The target is a lysozyme inhibitor LprI-like N-terminal domain-containing protein from Alkalimonas.

Target sequence: MIFSLTLLAVSLHTAAIEELCPWPESGSQQQRYHQQLSCYDRELVKARRSLAQWEQHHTFVLQQHSQRTGRPAAFNSFKSAQETFAQLKEQHCRWQYQLQLPDVQQGAAYYKRCQLQLIKQRTEQLESLAAR

Starting minibinder: MKIKRIYAYVKKEEDYTVYVFHVEFEDGTKTTLEVLAANDDDDDDDDEEDNVLIFITDEAGVDEELYLELKEKAFELRLELKKNNEFDKEEEFN

The two are predicted to dock like this:
């Protein structure tokens, strides 16, 4: 009785994002889109704040390290990595929006869901590195 | 936080138009919003906020109330810029 836990984990991860902002059960189609997109926007504000907090943590630690050692390379590389992540995130989610055109509402949903997924994953990475 | 000024820049791409808003607040902080609208000249649908993509590009979190205020302002200015139909120019709003 050994089942693949990787399949269950992938399904749970996808369902968790979709469960944060489910398709509303009532209202006109336009009202339902508005509610779902508004939910994504609220979750994005939270996710961006959390990411920013972990970025500030690493920025502080790496600035202290740079001041103590006189070697700024790790600090500079972290700044560059986060700038590159931001660019990748934007480009990766934007083509998913473009693929849905002219369906702008579905495109916006794909874009915002993509943003939310990438921001949460990056936040987990930074949080894990802080435990070291 | 109170908005001091907004600089807007409009770039037309093949399939959509990008409206970039550089927002400066009175305390000197800055943020950038973008609005993407499909290139569909007679589309009254994009006169609704939910029919365009609006997002913030800065990495620092903006609280929900400020985000909603910025989103509404960017959409309003985008409608004005759409009527002007001018591209690759920076415009200032107070």
């Amino acid at each position: 009785m050994i089942f693949s836990l990787t399949l269950l984990a992938v399904s749970l991860h996808t369902a968790a994002i979709e469960e944060l902002c489910p398709w509303p059960e009532s209202g006109s189609q336009q009202q339902r889109y508005h509610q779902q997109l508004s939910c994504y926007d609220r979750e994005l504000v939270k996710a961006r704040r959390s990411l920013a907090q972990w970025e500030q943590h690493h920025t502080f630690v790496l600035q202290q390290h740079s001041q103590r050692t006189g070697r700024p390379a790790a600090f500079n590389s972290f700044k560059s990595a986060q700038e590159t992540f931001a660019q990748l995130k934007e480009q990766h989610c934007r083509w998913q929006y473009q693929l849905q055109l002219p369906d702008v509402q579905q495109g916006a949903a794909y874009y915002k869901r993509c943003q939310l997924q990438l921001i949460k994953q990056r936040t987990e990475q930074l949080e894990s590195l802080a435990a070291r | 936080m109170k908005i001091k000024r907004i600089y807007a820049y409009v770039k037309k791409e093949e399939d959509y138009t990008v409206y970039v808003f550089h927002v400066e607040f009175e305390d000197g902080t800055k943020t950038t919003l973008e609005v993407l609208a499909a290139n569909d000249d007679d589309d009254d649908d994009d006169d609704e906020e939910d029919n365009v993509l609006i997002f913030i590009t800065d990495e620092a979190g903006v609280d929900e109330e400020l985000y909603l205020e910025l989103k509404e302002k960017a959409f309003e200015l985008r409608l004005e810029l759409k009527k002007n139909n001018e591209f690759d120019k920076e415009e200032e709003f107070n």

All structures and effects described here are computed predictions, not measurements.

What happens with isoleucine in place of the binder's Leu36 and phenylalanine in place of Ile54? The pair is predicted to be deleterious. In the starting design, strand residue Leu36 rests against the target's Arg94 and Tyr97, and the backbone of Ile54 hydrogen-bonds to target Lys112. The mutant cannot be placed reliably, so the cause is unclear.

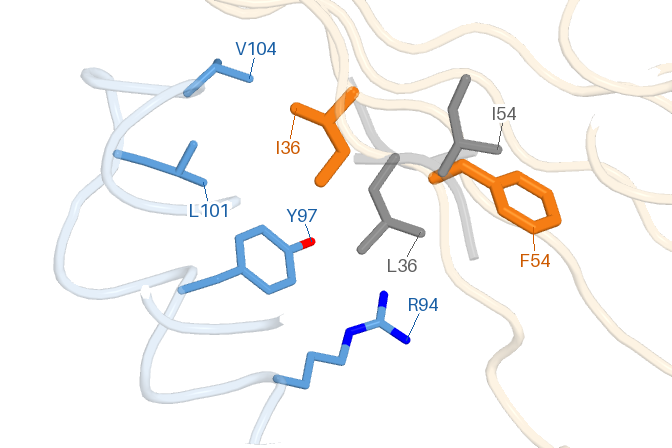
Isoleucine for Leu36 and phenylalanine for Ile54 near target Arg94 and Tyr97, with old side chains gray, new ones orange and target residues blue. These views use one predicted model apiece and draw its polar contacts as dashes; the text goes by what most predictions agree on, which may be fewer bonds.

What about aspartate in place of Phe55 and valine in place of Thr57? These mutations are expected to enhance affinity. Strand residue Phe55 packs against the target's Tyr111; aspartate keeps that contact and adds a salt bridge to target Arg48, perhaps outweighing repulsion from nearby Glu90. Loop residue Val57 meets that same glutamate, where threonine had no lasting contact, and the binder's Ile56 gains a backbone hydrogen bond to Arg48. This becomes the best design so far.

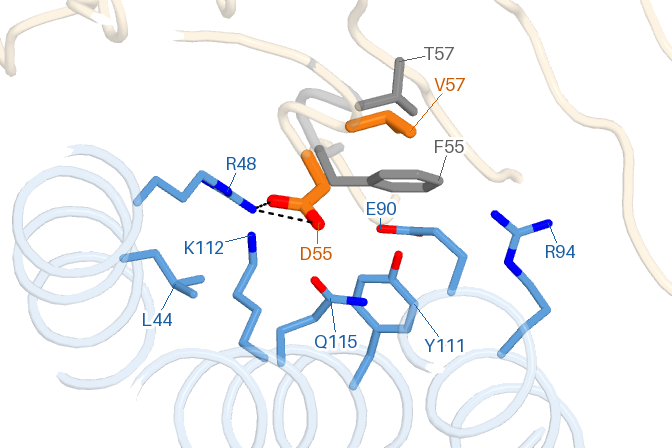
Aspartate for Phe55 and valine for Thr57, with target Arg48, Glu90 and Tyr111.

How does the binder fare with glutamate in place of Leu36, aspartate in place of Glu59 and phenylalanine in place of Tyr67? Affinity is expected to fall sharply, and no dependable pose emerges. The original residues touch the target's Arg94 and Tyr97, Arg48, and Asp41 and Val45, respectively. Charge at a hydrophobic packing position may be costly, but the three effects cannot be separated.

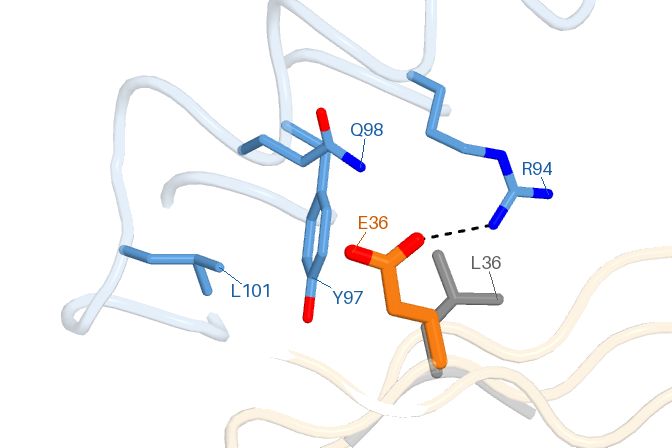
Glutamate for Leu36, with target Arg94 and Tyr97.

What follows from tyrosine in place of Asp50 and phenylalanine in place of Leu68? This mutant is predicted to be deleterious. In its loop, Tyr50 lies against the target's Gln30, Tyr33 and His34 but lacks aspartate's hydrogen bonds to the last two. Helix residue Phe68 reaches target Asp41 and Arg42, which leucine does not. The lost hydrogen bonds may outweigh the added packing.

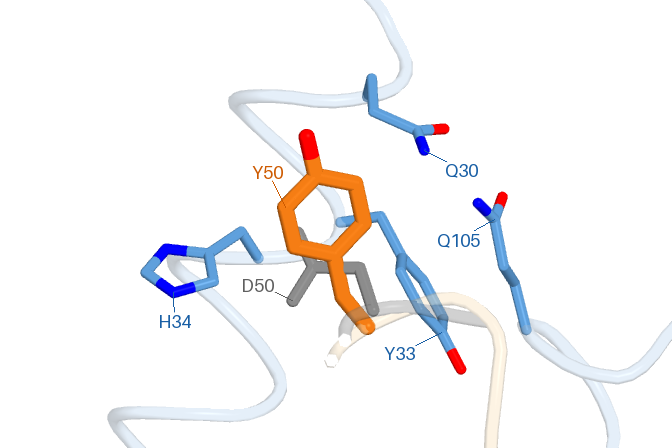
Tyrosine for Asp50, with target Gln30, Tyr33 and His34.

And leucine in place of Glu34, with phenylalanine in place of Ala37? The predicted effect is strongly deleterious, with no trustworthy pose. Leucine cannot reproduce Glu34's salt bridge to the target's Arg94, and a ring may not fit where alanine only grazes target Tyr97. Either strand mutation could be responsible.

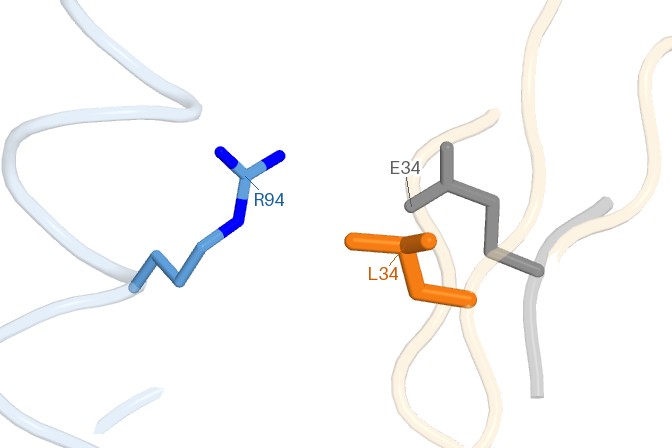
Leucine for Glu34, with target Arg94.

What comes of arginine in place of both Ala38 and Glu64, plus methionine in place of Ile56? They are expected to reduce affinity greatly, and the placement is uncertain. Ala38 sits close to the target's Tyr97, Leu101 and Val104, a nonpolar patch that may not suit a long charged side chain. Glu64 lies against target Arg42, where arginine could be repelled. Methionine's effect on the backbone bond to target Arg48 is unknown.

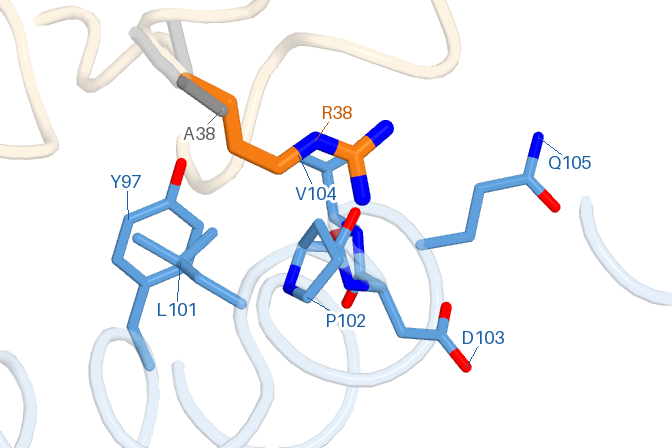
Arginine for Ala38, overlaid on the earlier pose, with target Tyr97, Leu101 and Val104.

What is the effect of isoleucine in place of Tyr16, leucine in place of Ile56 and aspartate in place of Glu59? The combination is predicted to be beneficial. Strand residue Tyr16 spans the target's Arg94, Tyr97, Gln98 and Leu101, whereas isoleucine touches only Arg94. However, the binder's Glu13 now forms a salt bridge with Arg94, and its Asp15 takes over the hydrogen bond to Gln98, possibly because the smaller residue makes room. Leu56 adds packing on target Arg48, while the shorter Asp59 hardly reaches it. All three mutations are carried forward.

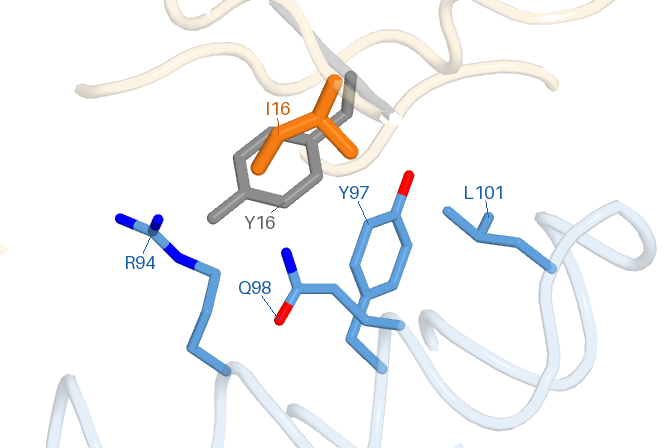
Isoleucine for Tyr16, with target Arg94, Tyr97, Gln98 and Leu101.

How does glutamate in place of Leu36 do alongside tryptophan in place of Asp58? The mutant is predicted to be highly deleterious, with no reliable pose. Loop residue Asp58 has no persistent target contact to lose. Suspicion again falls on removing leucine from the target's Arg94 and Tyr97, though tryptophan's bulk could also matter.

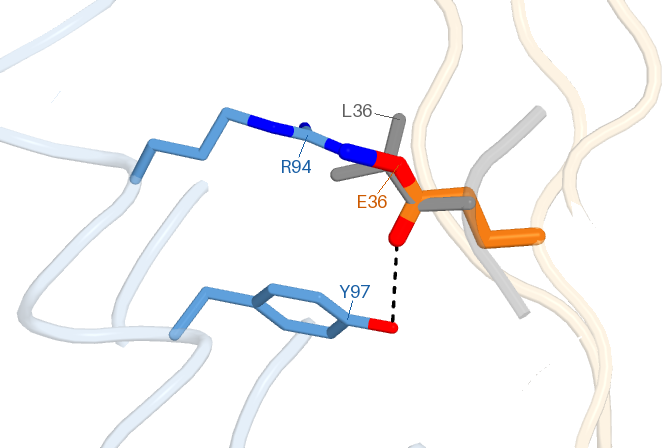
Glutamate for Leu36, with target Arg94 and Tyr97.

What about arginine in place of Leu36 and asparagine in place of Ala60? A large reduction in affinity is expected. Arg36 pairs with the target's Glu90 and packs on Tyr97 and Tyr111, but brings positive charge beside Arg94. The binder's Asp15 loses its bond to target Gln98, and Asn60 lacks alanine's faint contact with target Ala52. Branched, acidic and basic replacements have all accompanied losses, suggesting that leucine's shape matters as well as its hydrophobicity.

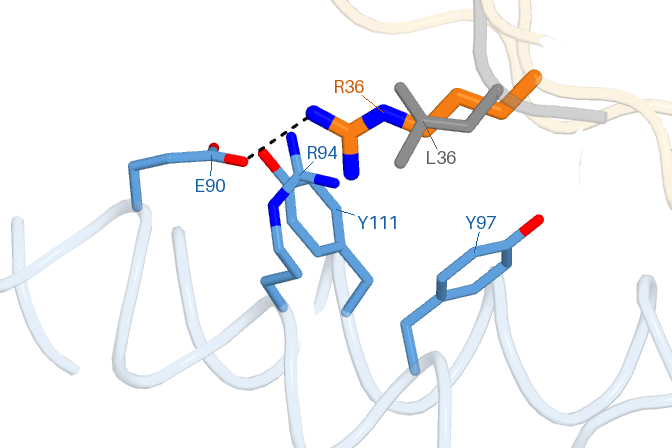
Arginine for Leu36, with target Glu90, Arg94, Tyr97 and Tyr111.

What happens with phenylalanine in place of both Tyr67 and Leu68? These helix mutations are expected to enhance affinity greatly. Phe67 gives up tyrosine's hydrogen bond to the target's Asp41 but still packs on Asp41 and Val45. Phe68 adds contact with target Asp41 and Arg42, so the two rings plausibly cover this helix more fully. Each mutation appeared earlier in a poorer mutant, showing how much the accompanying changes can matter. Both join the best design so far.

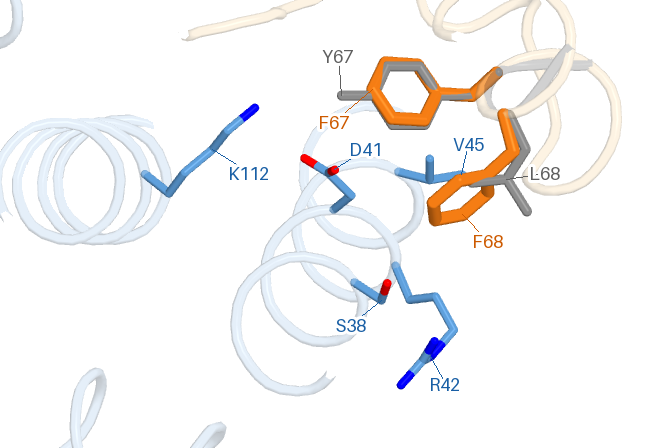
Phenylalanine for Tyr67 and Leu68, with target Asp41, Arg42 and Val45.

What do leucine in place of Asn51 and aspartate in place of Leu56 do? They are predicted to be strongly deleterious. Loop residue 51 loses its hydrogen bond to the target's Gln105. Asp56 gains a salt bridge to target Lys89, but the backbone bond to Arg48 disappears. The binder shifts, and its Asp50 and Leu53 shed contacts, losses that one new ion pair apparently cannot offset.

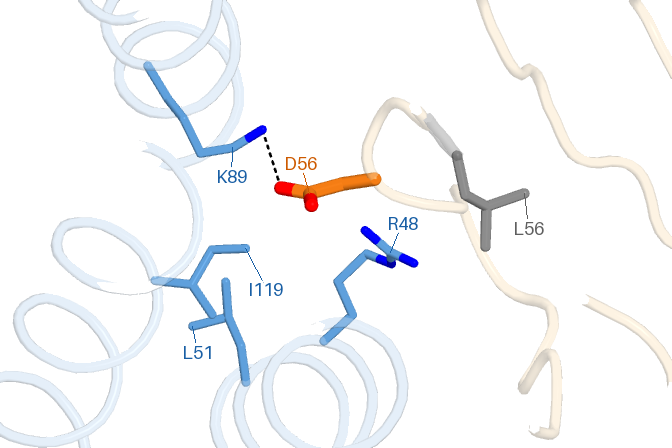
Aspartate for Leu56, with the old binder overlaid on the new pose, near target Arg48 and Lys89.

And proline in place of Phe67, with tyrosine in place of Lys71? Affinity is expected to drop steeply, and no credible pose is found. Proline removes the ring from the target's Asp41 and Val45 and may distort the binder's helix. Tyrosine cannot supply Lys71's salt bridge to Asp41.

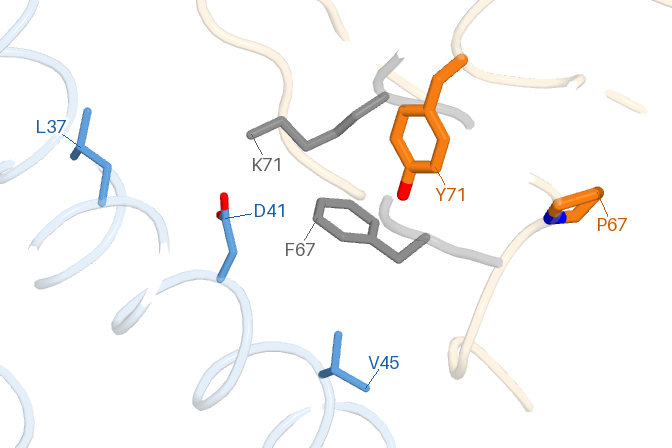
Proline for Phe67 and tyrosine for Lys71, with target Asp41 and Val45.

What results from glutamate in place of Asp50 and tyrosine in place of Leu56? The prediction is strongly deleterious. The longer Glu50 hydrogen-bonds to the target's Gln105 instead of His34, and the binder's Asn51 loses its own bond to Gln105. Tyr56 still touches target Arg48, but the backbone bonds to Arg48 and Lys112 are both gone, suggesting that the strand sits less well.

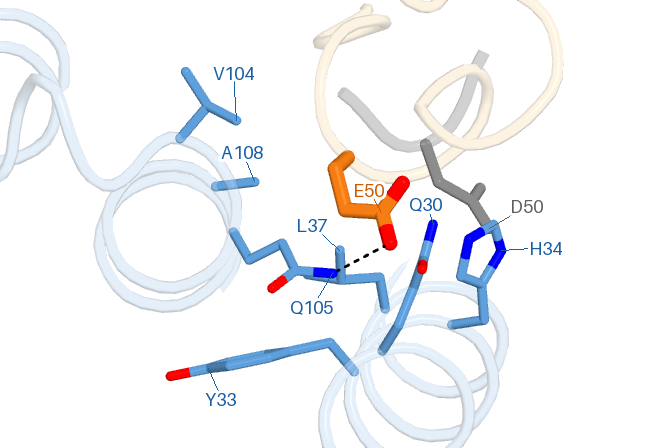
Glutamate for Asp50, with target Tyr33, His34 and Gln105.

How about glutamine in place of Ile54 and leucine in place of Phe68? This pair is expected to reduce affinity substantially. The binder adopts another pose, without the backbone bond from position 54 to the target's Lys112 or the packing of position 68 on Asp41 and Arg42. This fits a useful role for Phe68, although glutamine could itself unsettle the strand.

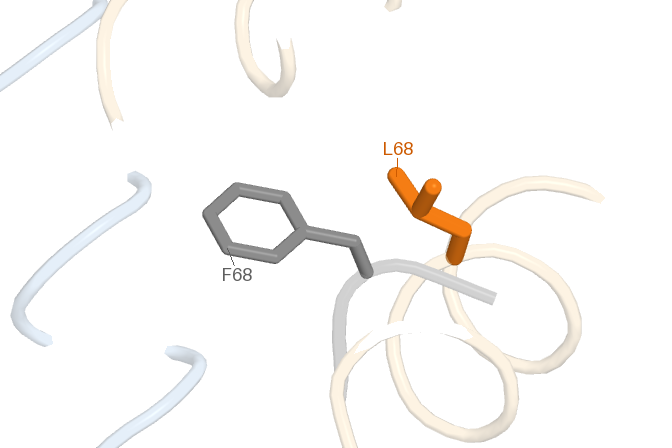
Leucine for Phe68, with the old binder overlaid on the new pose and no target residue near enough to draw.

What changes with isoleucine in place of both Val18 and Thr29, and tyrosine in place of Asp50? The mutant is predicted to be deleterious. Strand position 18 still only brushes the target's Arg94, and position 29 remains out of contact. Tyr50 keeps the packing on target Tyr33 and His34 but again lacks the His34 hydrogen bond, the likeliest cost.

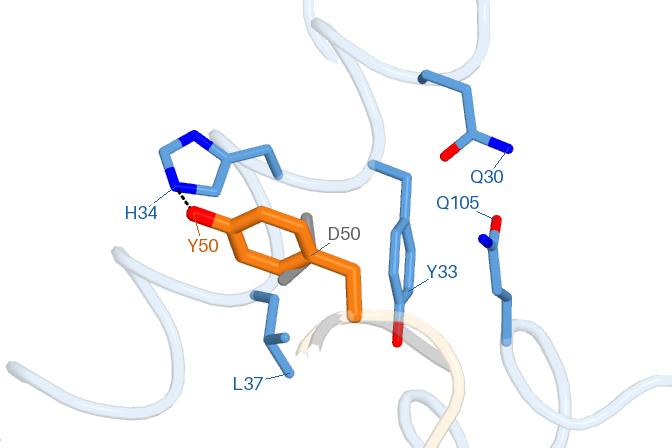
Tyrosine for Asp50, with target Tyr33 and His34.

What about aspartate in place of Glu26 and alanine in place of Gly61? These loop mutations are predicted to be beneficial. Position 26 makes no lasting target contact either way, while Ala61 newly grazes the target's Arg48, Arg49 and Ala52. The binder's Asp59 now forms salt bridges with target Arg48 and Lys89, perhaps because alanine restricts the loop's flexibility. Both mutations are kept.

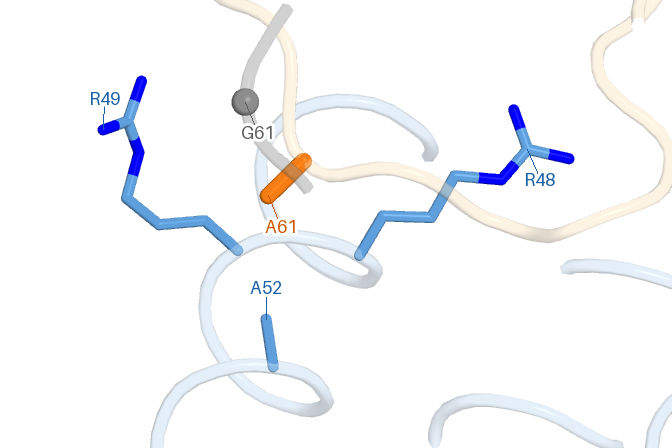
Alanine for Gly61, with target Arg48, Arg49 and Ala52.

What is the effect of glutamate in place of Asp40 and proline in place of Asp55? A major loss of affinity is expected. Neither acid at loop position 40 engages the target. Asp55, though, now bridges the target's Arg48 and Lys112 and packs on Tyr111, while proline barely reaches Arg48. Losing that charge and constraining the strand probably explain the result.

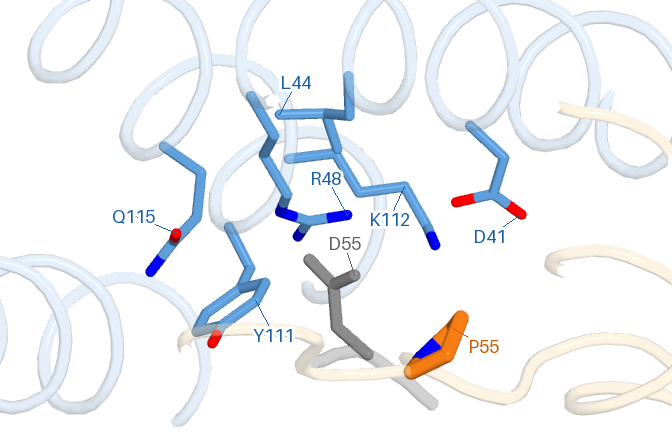
Proline for Asp55, with target Arg48, Tyr111 and Lys112.

How do phenylalanine in place of Leu53 and aspartate in place of Leu56 fare? They are predicted to be highly deleterious. Leu53 nestles among the target's Tyr97, Ala108 and Tyr111, but phenylalanine retains only Tyr111. Backbone bonds to target Lys112 and Arg48 move from binder positions 54 and 56 to 52 and 54, suggesting that the strand has slipped.

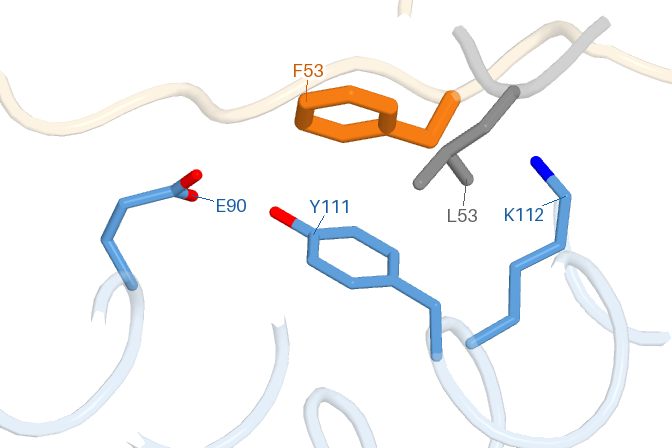
Phenylalanine for Leu53, with the old binder overlaid on the new pose, near target Tyr111 and Lys112.

What happens with aspartate in place of Glu34, glutamine in place of Glu64 and histidine in place of Phe67? These are expected to reduce affinity markedly, and the pose is unresolved. Aspartate may be too short to reach the target's Arg94, glutamine removes a negative charge beside Arg42, and histidine is a more polar partner for Val45. Any of these could contribute.

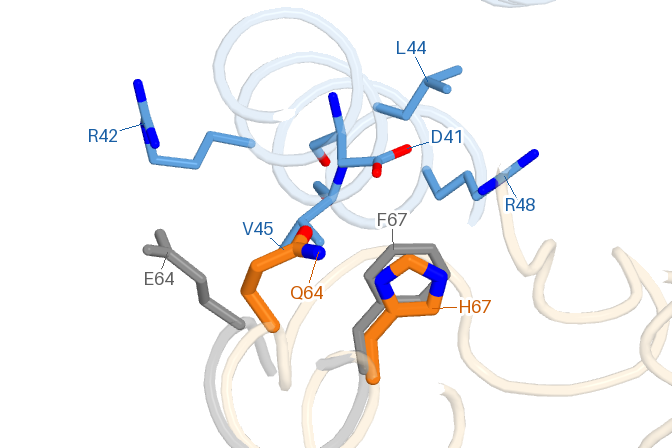
Glutamine for Glu64 and histidine for Phe67, overlaid on the earlier pose, with target Asp41, Arg42 and Val45.

The best design overall carries Ile16, Asp26, Asp55, Leu56, Val57, Asp59, Ala61, Phe67 and Phe68. Its interface is confidently modelled, and its predicted affinity is far above that of the start.

Final sequence: MKIKRIYAYVKKEEDITVYVFHVEFDDGTKTTLEVLAANDDDDDDDDEEDNVLIDLVDDAAVDEELFFELKEKAFELRLELKKNNEFDKEEEFN

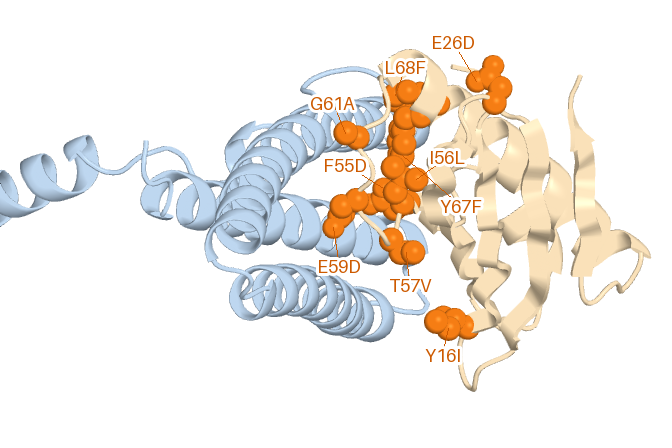
The final complex, with the target pale blue, the binder pale orange and side chains that differ from the start as orange spheres.

The predictions favor acidic residues facing this target's basic ones: binder Glu13 and Glu34 at Arg94, Asp55 between Arg48 and Lys112, and Asp59 at Arg48 and Lys89. They favor leucine at binder positions 36 and 53 against target Tyr97, and phenylalanine at 67 and 68 over target Asp41, Arg42 and Val45, with binder Lys71 pairing with Asp41. Short polar residues suit the binder's loop, Asp50 for target His34 and Asn51 for Gln105, while aliphatic residues at 54 and 56 accompany the backbone bonds to target Lys112 and Arg48.

Because the mutations came in groups, individual preferences remain inferences. With that caution, the predictions argue against charge at binder position 36, larger residues at 50 or 53, aspartate or tyrosine at 56, proline in the contacting strand or helix, and new salt bridges gained at the expense of existing packing and backbone bonds.